# Reshaping a minibinder against a superoxide dismutase

The target was a superoxide dismutase from Verrucomicrobiota, an enzyme that disposes of superoxide. The site spanned several helices and loops, mixing aromatic and aliphatic surfaces with polar patches. Every structure and change in binding described here was predicted by computer, and none was measured.

Target sequence: MDAETMTLHHDKHHAAYVNNLNKAIAPYPDLQKKSLEELLSNLDAVPAEIRTTVRNNAGGHANHSHLWKTLANPGKKPERKLSKEIDEAFGSYDKWKEEMTKCAMGIFGSGWAWFARGKDGKLFIKPYPNQDSPLMEGAKLIYGIDVWEHAYYLKYHNLRSDYVKTCLELSAW

Starting binder, 81 residues: MILFEDDDWRLEAVIEEVIRRGETRYVSLGILTDKRKGKSAVVLGHEFPTRESAEFFVMEMYEHRDILLNYGIQVYRKLNQ

The predicted pose of the binder on its target:
């Protein structure tokens, strides 16, 4: 296997969401100029024939990029400014953790519990199915918990509630 | 797929099939095994509509295996201790 073949294979894996997205928007020069956030926040303006492809691949890329950042420094807490905003919006950090837990535990099947900042600057917590993202609402991502089918928690002696509690204690901000 | 292994730990990625409303879905799981205790925990997971997407996520776990191992050990310890 030559170096050019190895490079193409490696790039294919790293860029799958990006490649699928670029392929879908290739006929649409105006869309090619948009950021990931711009595409997701205005999906109604995306042609119907590619809308699902754009939603899934842009959403997937956004969610997975954020995932690896949040896992990189376990135990890091929010900085002082964000901590004050959390206290103001939710009452306390412990109360915020309660709301995140309720959100994550309420997801049927698989999805994400997201903590985000809306266009109006207000903080919120909401559940999102599949690869949907707060970016679709023009929000900015702060912290997310990915949850999956309950059967696999039991198969490996995890409970979703314990996993969510652990994530909230460990994930980096 | 074995992502990392030493004398104490084994980090693996597996893909499991789930049938939902008559359709096959694919769940990629990062599983950490404490080799001394013989116990395992799922430390990361996600569900996909196609096997290809699930396989892509396994490759992401491999590329970020140092992050996943460090995080996963802490998840495992909290879940089992």
């Amino acid at each position: 296997m030559d170096a050019e073949t190895m490079t193409l294979h490696h790039d294919k894996h790293h860029a799958a969401y990006v490649n699928n997205l670029n392929k879908a928007i290739a006929p649409y020069p105006d869309l090619q100029k948009k950021s990931l956030e711009e595409l997701l926040s205005n999906l109604d303006a995306v042609p119907a024939e590619i809308r699902t492809t754009v939603r899934n691949n842009a959403g997937g890329h956004a969610n997975h990029s954020h995932l690896w950042k949040t896992l990189a420094n376990p135990g890091k807490k929010p900085e002082r400014k964000l901590s004050k905003e959390i206290d103001e919006a939710f009452g306390s950090y412990d109360k915020w953790k309660e709301e995140m837990t309720k959100c994550a535990m309420g997801i049927f099947g698989s999805g994400w519990a997201w903590f985000a900042r809306g266009k109006d600057g207000k903080l919120f917590i909401k559940p999102y199915p599949n690869q949907d993202s707060p970016l679709m609402e023009g929000a900015k991502l702060i912290y997310g918990i990915d949850v999956w089918e309950h059967a696999y928690y039991l198969k490996y002696h995890n409970l979703r509630s314990d996993y969510v509690k652990t994530c909230l204690e460990l994930s980096a901000w | 797929m074995i992502l990392f292994e030493d004398d104490d730990w084994r980090l693996e990625a597996v893909i499991e099939e789930v049938i939902r409303r008559g359709e096959t879905r694919y769940v990629s799981l990062g599983i950490l095994t404490d080799k001394r205790k013989g116990k395992s925990a799922v430390v990361l997971g996600h569900e996909f509509p196609t096997r290809e997407s699930a396989e892509f996520f396994v490759m992401e776990m491999y590329e970020h295996r140092d992050i996943l191992l460090n995080y996963g050990i802490q998840v495992y310890r909290k879940l089992n201790q």

The binder's strands initially lay against target W148, Y152 and Y156, while its helix ran from target H13 past W68 and L71 to Y163 and L170. Each mutant was built from, and compared with, the running best. Swaps always refer to the binder.

## 1. L29M + E60R

This mutant was predicted to bind far worse. Binder L29, on strand 3, had rested against target W148 and Y152, while E60, on the helix, had hydrogen-bonded to target H64 and W68. Arginine reverses the charge and cannot accept such bonds, a plausible problem, but no reliable pose emerged to show which swap mattered.

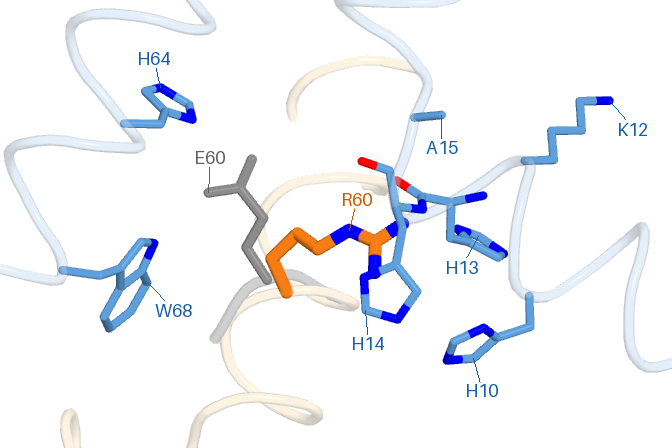
E60R laid onto the earlier pose near target H13, H14, H64 and W68, with the old side chain gray, the new one orange and target residues blue. Here and below, any dashes link polar atoms that lie close in one sampled model; the text goes by what most predictions agree on, which may be fewer bonds.

## 2. E63Y + I67L

Predicted binding got worse. On the helix, tyrosine 63 gave up the glutamate's hydrogen bond to target H14 and leaned on target H10 instead. Leucine 67 kept target A72 but lost target L71, as did binder L44. Thinner packing around that leucine may have contributed.

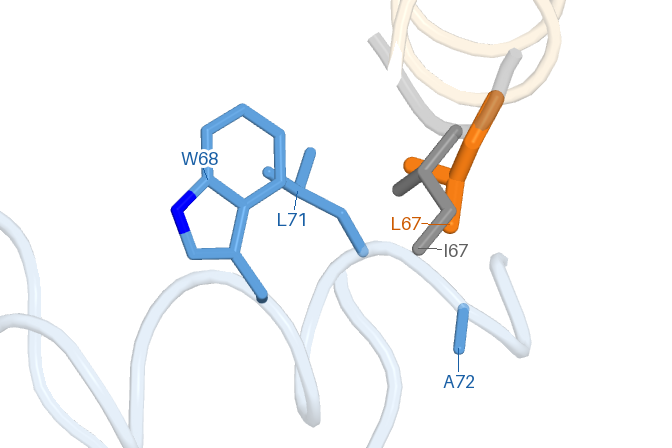
I67L beside target W68, L71 and A72.

## 3. S53D + V75F

The pair was predicted to bind better and became the running best. Neither serine nor aspartate at binder position 53 made lasting contact. Further along the helix, phenylalanine 75 kept the valine's contacts with target Y163 and T166 and also reached L170. Fuller coverage of this largely hydrophobic patch probably outweighed the loss of binder K78's salt bridge to target E169, although V75F was not tested alone.

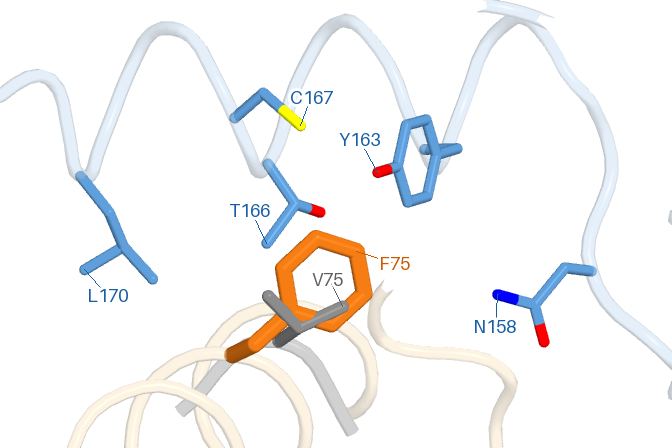
V75F among target Y163, T166, C167 and L170.

## 4. G45L + H64L

Predicted binding stayed about the same. Leucine 45, on strand 4, reached target W148, Y152 and Y156, where glycine had offered little, and leucine 64 stayed against target W68. However, the pose shifted and binder E16 and E17 lost contacts with target Y152, perhaps cancelling the gain.

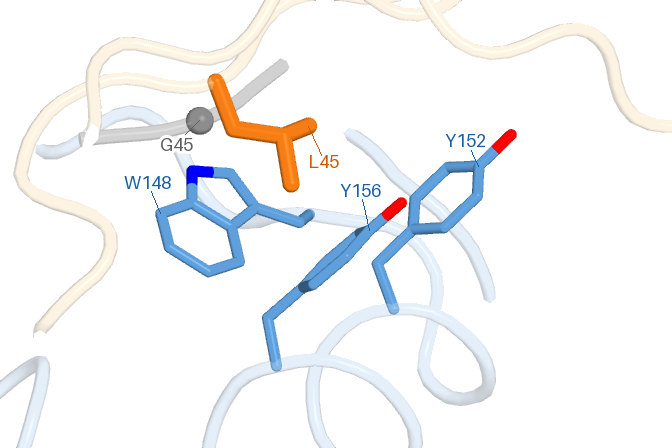
G45L facing target W148, Y152 and Y156.

## 5. Y71F + F75M

These helix swaps were predicted to bind worse. Without its hydroxyl, binder residue 71 lost target P74. Methionine 75 touched target C167 but no longer L170. A flexible chain may fill that patch less well than a ring, though either swap could have been responsible.

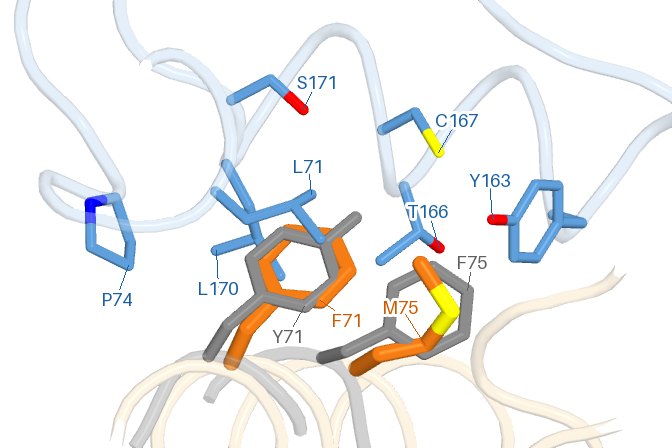
Y71F and F75M near target L71, P74, Y163, C167 and L170.

## 6. H46S + H64Y

This mutant was predicted to bind far better and took over as the running best, retaining S53D + V75F. On strand 4, serine 46 gave up the histidine's packing against target W112, kept hydrogen bonds to target Q131 and D146, and added one to target H64. On the helix, tyrosine 64 lay against target W68, as histidine had.

Binder R25 also gained a hydrogen bond to target N130, and binder E47 met target W148. A small hydroxyl may have seated better in the polar recess, but the tyrosine's share could not be separated out.

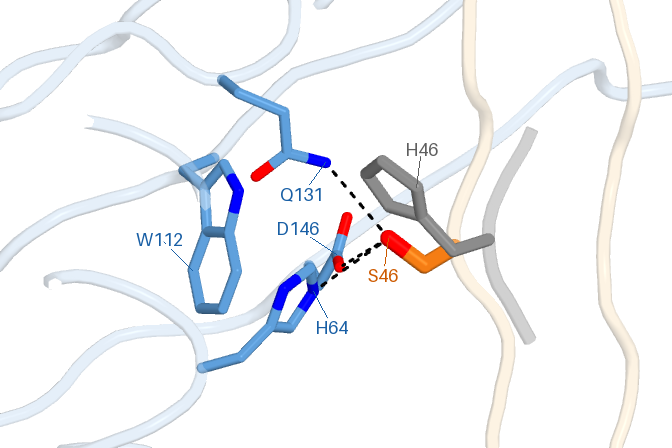
H46S among target H64, W112, Q131 and D146.

## 7. F56I + F75L

The prediction was for worse binding. Isoleucine 56, on the helix, kept target A16 and Y17 but lost H14, while leucine 75 missed target C167, which phenylalanine now reached. Binder S46 also lost its bond to target H64. Both swaps removed rings, so reduced coverage was a possible cause.

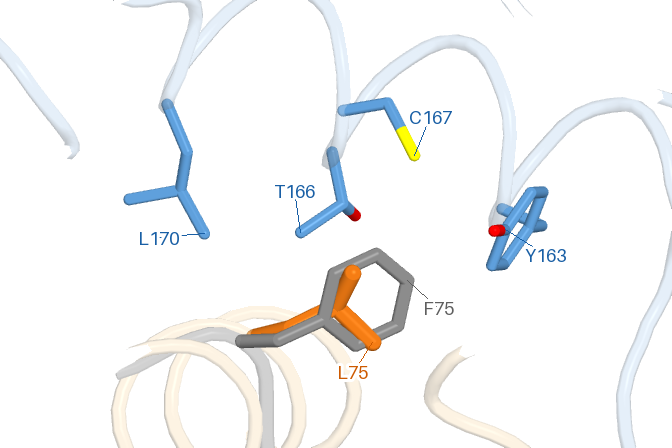
F75L beside target Y163, T166, C167 and L170.

## 8. V14K + Q74L

Little changed in predicted binding. Binder position 14, on strand 2, only grazed target Y156 with either side chain. On the helix, leucine 74 covered target P74 and L170 just as glutamine had, suggesting that extra hydrophobicity offered little there.

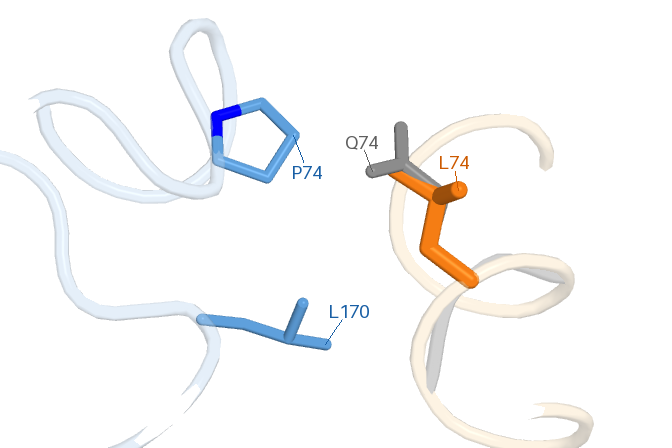
Q74L against target P74 and L170.

## 9. F56G + E63D

This mutant was predicted to bind about as well as the running best. Glycine 56 shed nearly all the ring's contact with target H14, A16 and Y17. Aspartate 63 touched target H13, whereas the glutamate no longer had a steady partner. Unless that compensated, the ring at 56 was dispensable, which pointed toward F75L in mutant 7.

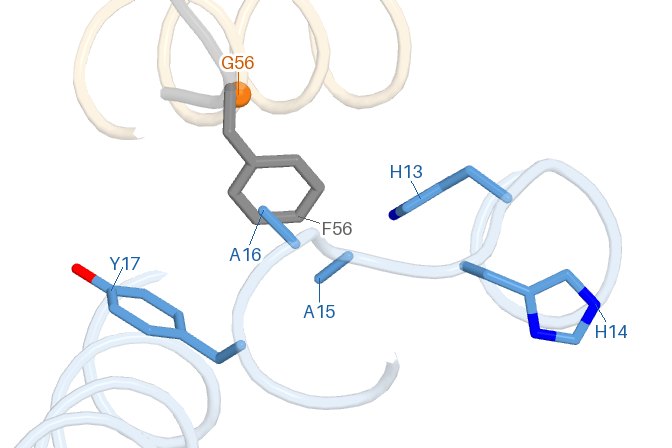
F56G opposite target H14, A16 and Y17.

## 10. V27W + F48Y

Worse binding was predicted. Tryptophan 27, on strand 3, spread beyond target W148 to E149, H150 and Y152, and hydrogen-bonded to the target backbone. Yet binder E17 lost its backbone bond to target Y152, and tyrosine 48, on strand 4, only brushed target H64, where phenylalanine had packed. The added bulk may have displaced useful neighbouring contacts.

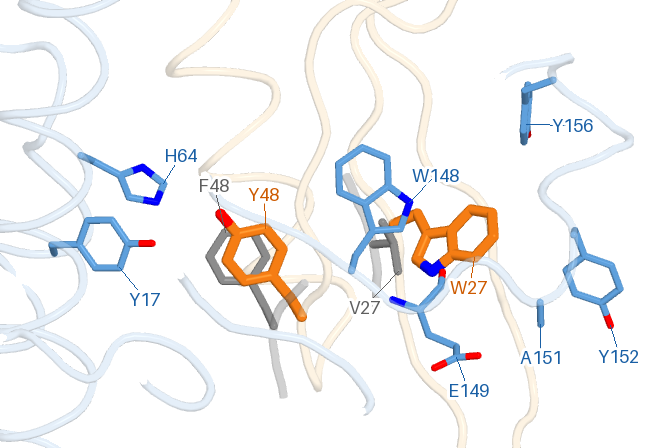
V27W and F48Y near target H64, W148, E149 and Y152.

## 11. E47H + F75R

Predicted binding fell a long way. Binder E47, on strand 4, had touched target W148 and bonded to the backbone of target E149. Histidine lost both and turned toward target N130. Arginine 75 hydrogen-bonded to target T166 and the Y163 backbone but lost L170. Putting a charge into that hydrophobic patch was probably costly, though both swaps were suspect.

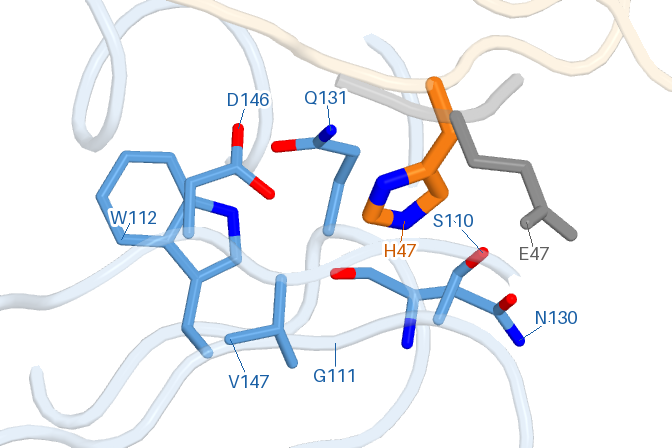
E47H near target S110, G111, N130 and Q131.

## 12. E60Y + E63N

The mutant was predicted to bind far worse. No dependable pose was found, leaving the new contacts unknown. Binder E60 had hydrogen-bonded to target W68, while E63 had no steady contact and had tolerated aspartate. Together with mutant 1, this suggested that position 60 needed its glutamate, or lacked room for larger residues.

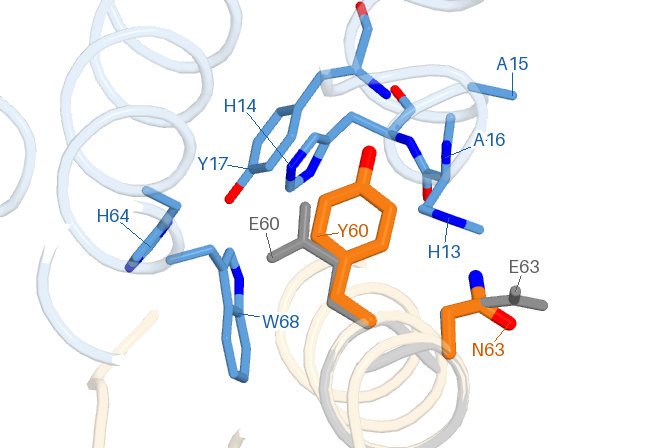
E60Y and E63N laid onto the earlier pose near target H13, H14, H64 and W68.

## 13. V42A + F75L

Here, too, the prediction was worse binding. Alanine 42, on strand 4, kept the backbone bond to target N158 and the contact with target Y156, but fell short of target W148. Leucine 75 again missed target C167, and binder S46 again lost target H64. The repeat strengthened the case for phenylalanine without clearing V42A.

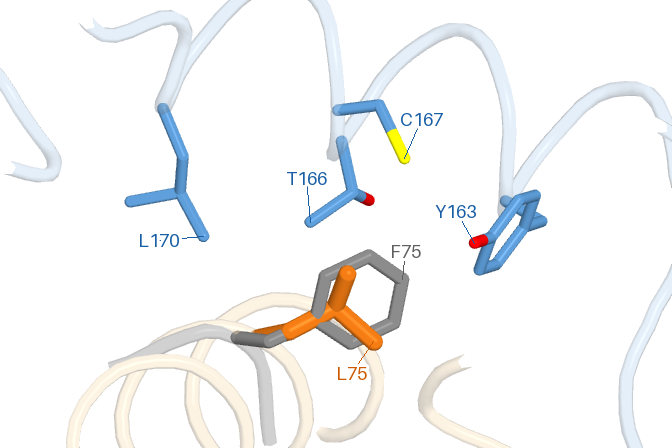
F75L facing target Y163, T166, C167 and L170.

## 14. E16Y + L29V

This pair was predicted to bind worse. Tyrosine 16, on strand 2, kept a hydrogen bond to target Y156 but lost the salt bridge to target K155 and the surrounding packing. The shorter valine 29 reached target W148 but not Y156. Both swaps plausibly loosened the sheet's hold on this aromatic surface.

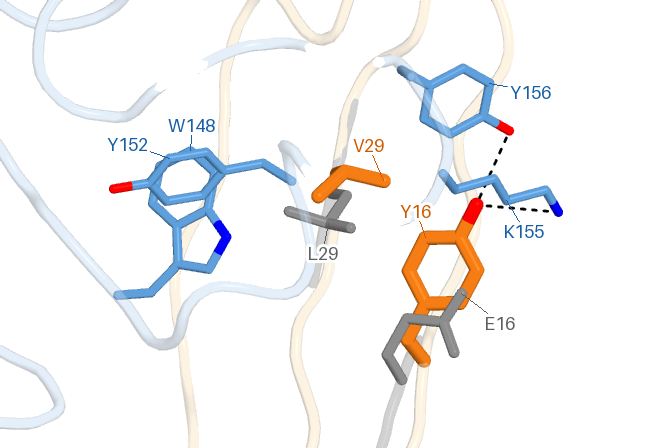
E16Y and L29V beside target W148, Y152, K155 and Y156.

## 15. G45A + E47R

Far worse binding was predicted. Alanine 45 added contact with target W148, and arginine 47 turned a like-charge approach to target E149 into a salt bridge. However, position 47 lost its bond to that residue's backbone and its contact with target W148, as in mutant 11. The arginine also bonded to target N130, which binder R25 lost. The glutamate's local fit apparently mattered more than charge pairing, although G45A may have contributed.

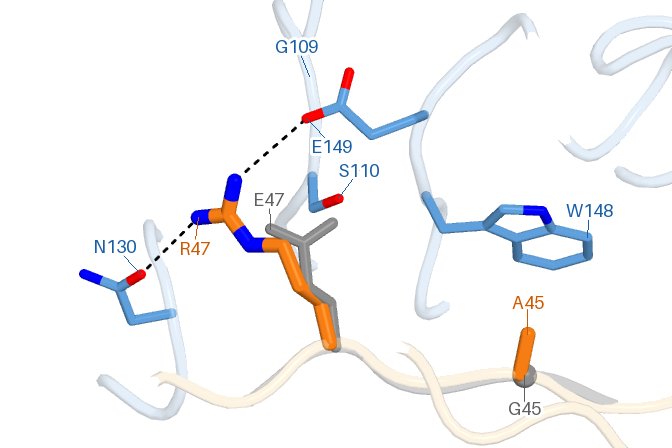
E47R and G45A near target S110, N130, W148 and E149.

## 16. P49T + L79E

Predicted binding was essentially unchanged. Binder position 49, in a loop, only skimmed target N56 either way. Near the helix's end, glutamate 79 touched target T166 in place of the leucine's contact with target D162. Both positions seemed peripheral enough to tolerate polar residues.

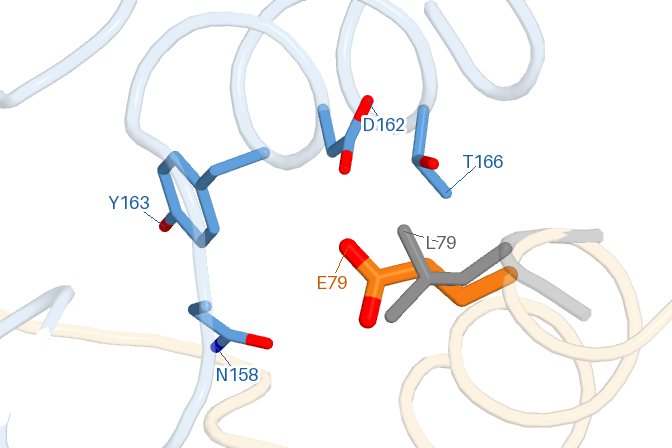
L79E near target D162 and T166.

## 17. F56I + Y71F

These swaps were predicted to bind worse. Isoleucine 56 held only target A16, while phenylalanine 71 kept the tyrosine's contacts with target L71, P74 and L170. Binder S46 lost target H64, and binder F75 lost target C167. Each swap had appeared in an earlier weaker mutant, and the contacts did not settle which was responsible.

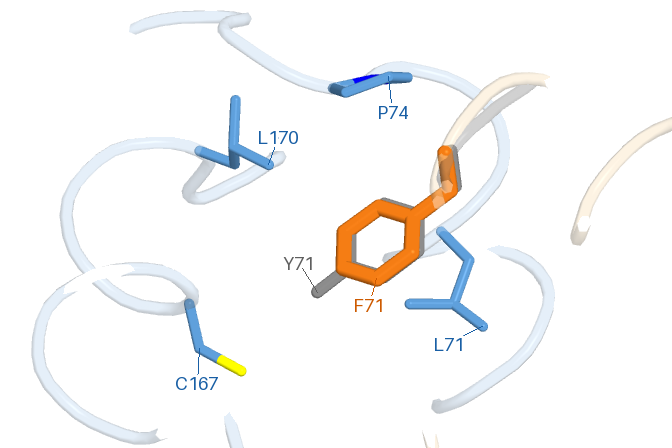
Y71F against target L71, P74 and L170.

## What this target wants from a binder

Mutant 6 was the best overall, carrying H46S + S53D + H64Y + V75F. It had a confidently modelled interface and was predicted to bind far better than the starting design.

Final sequence: MILFEDDDWRLEAVIEEVIRRGETRYVSLGILTDKRKGKSAVVLGSEFPTREDAEFFVMEMYEYRDILLNYGIQFYRKLNQ

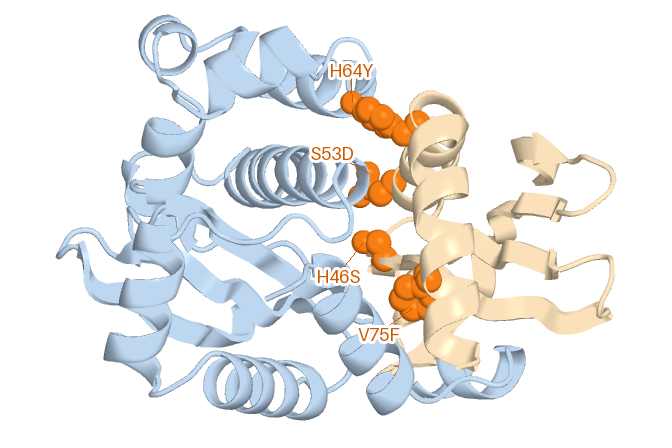
The final complex, with the target pale blue, the binder pale orange and the side chains that differ from the start as orange spheres.

Since swaps came in pairs, preferences at single positions remained inferences. On the binder's helix, the predictions favored phenylalanine at 75 over the patch formed by target Y163, T166, C167 and L170. They also favored keeping binder E60 and Y64 against target W68, and binder I67 and Y71 around target L71.

On the sheet, they favored a small hydroxyl at binder position 46, bonding to target H64, Q131 and D146, with glutamate beside it at 47. Medium-sized hydrophobic residues at binder positions 27, 29 and 42 suited target W148 and Y156, and binder E16 supplied an acid for target K155.

Binder positions 14, 49, 74 and 79 looked tolerant. The predictions argued against replacing binder E47 or E60 with basic or aromatic residues, giving up the ring at 75, trimming 29 or 42, and crowding 27. Extra contacts or a new salt bridge did not improve predicted binding when established interactions were lost along the way.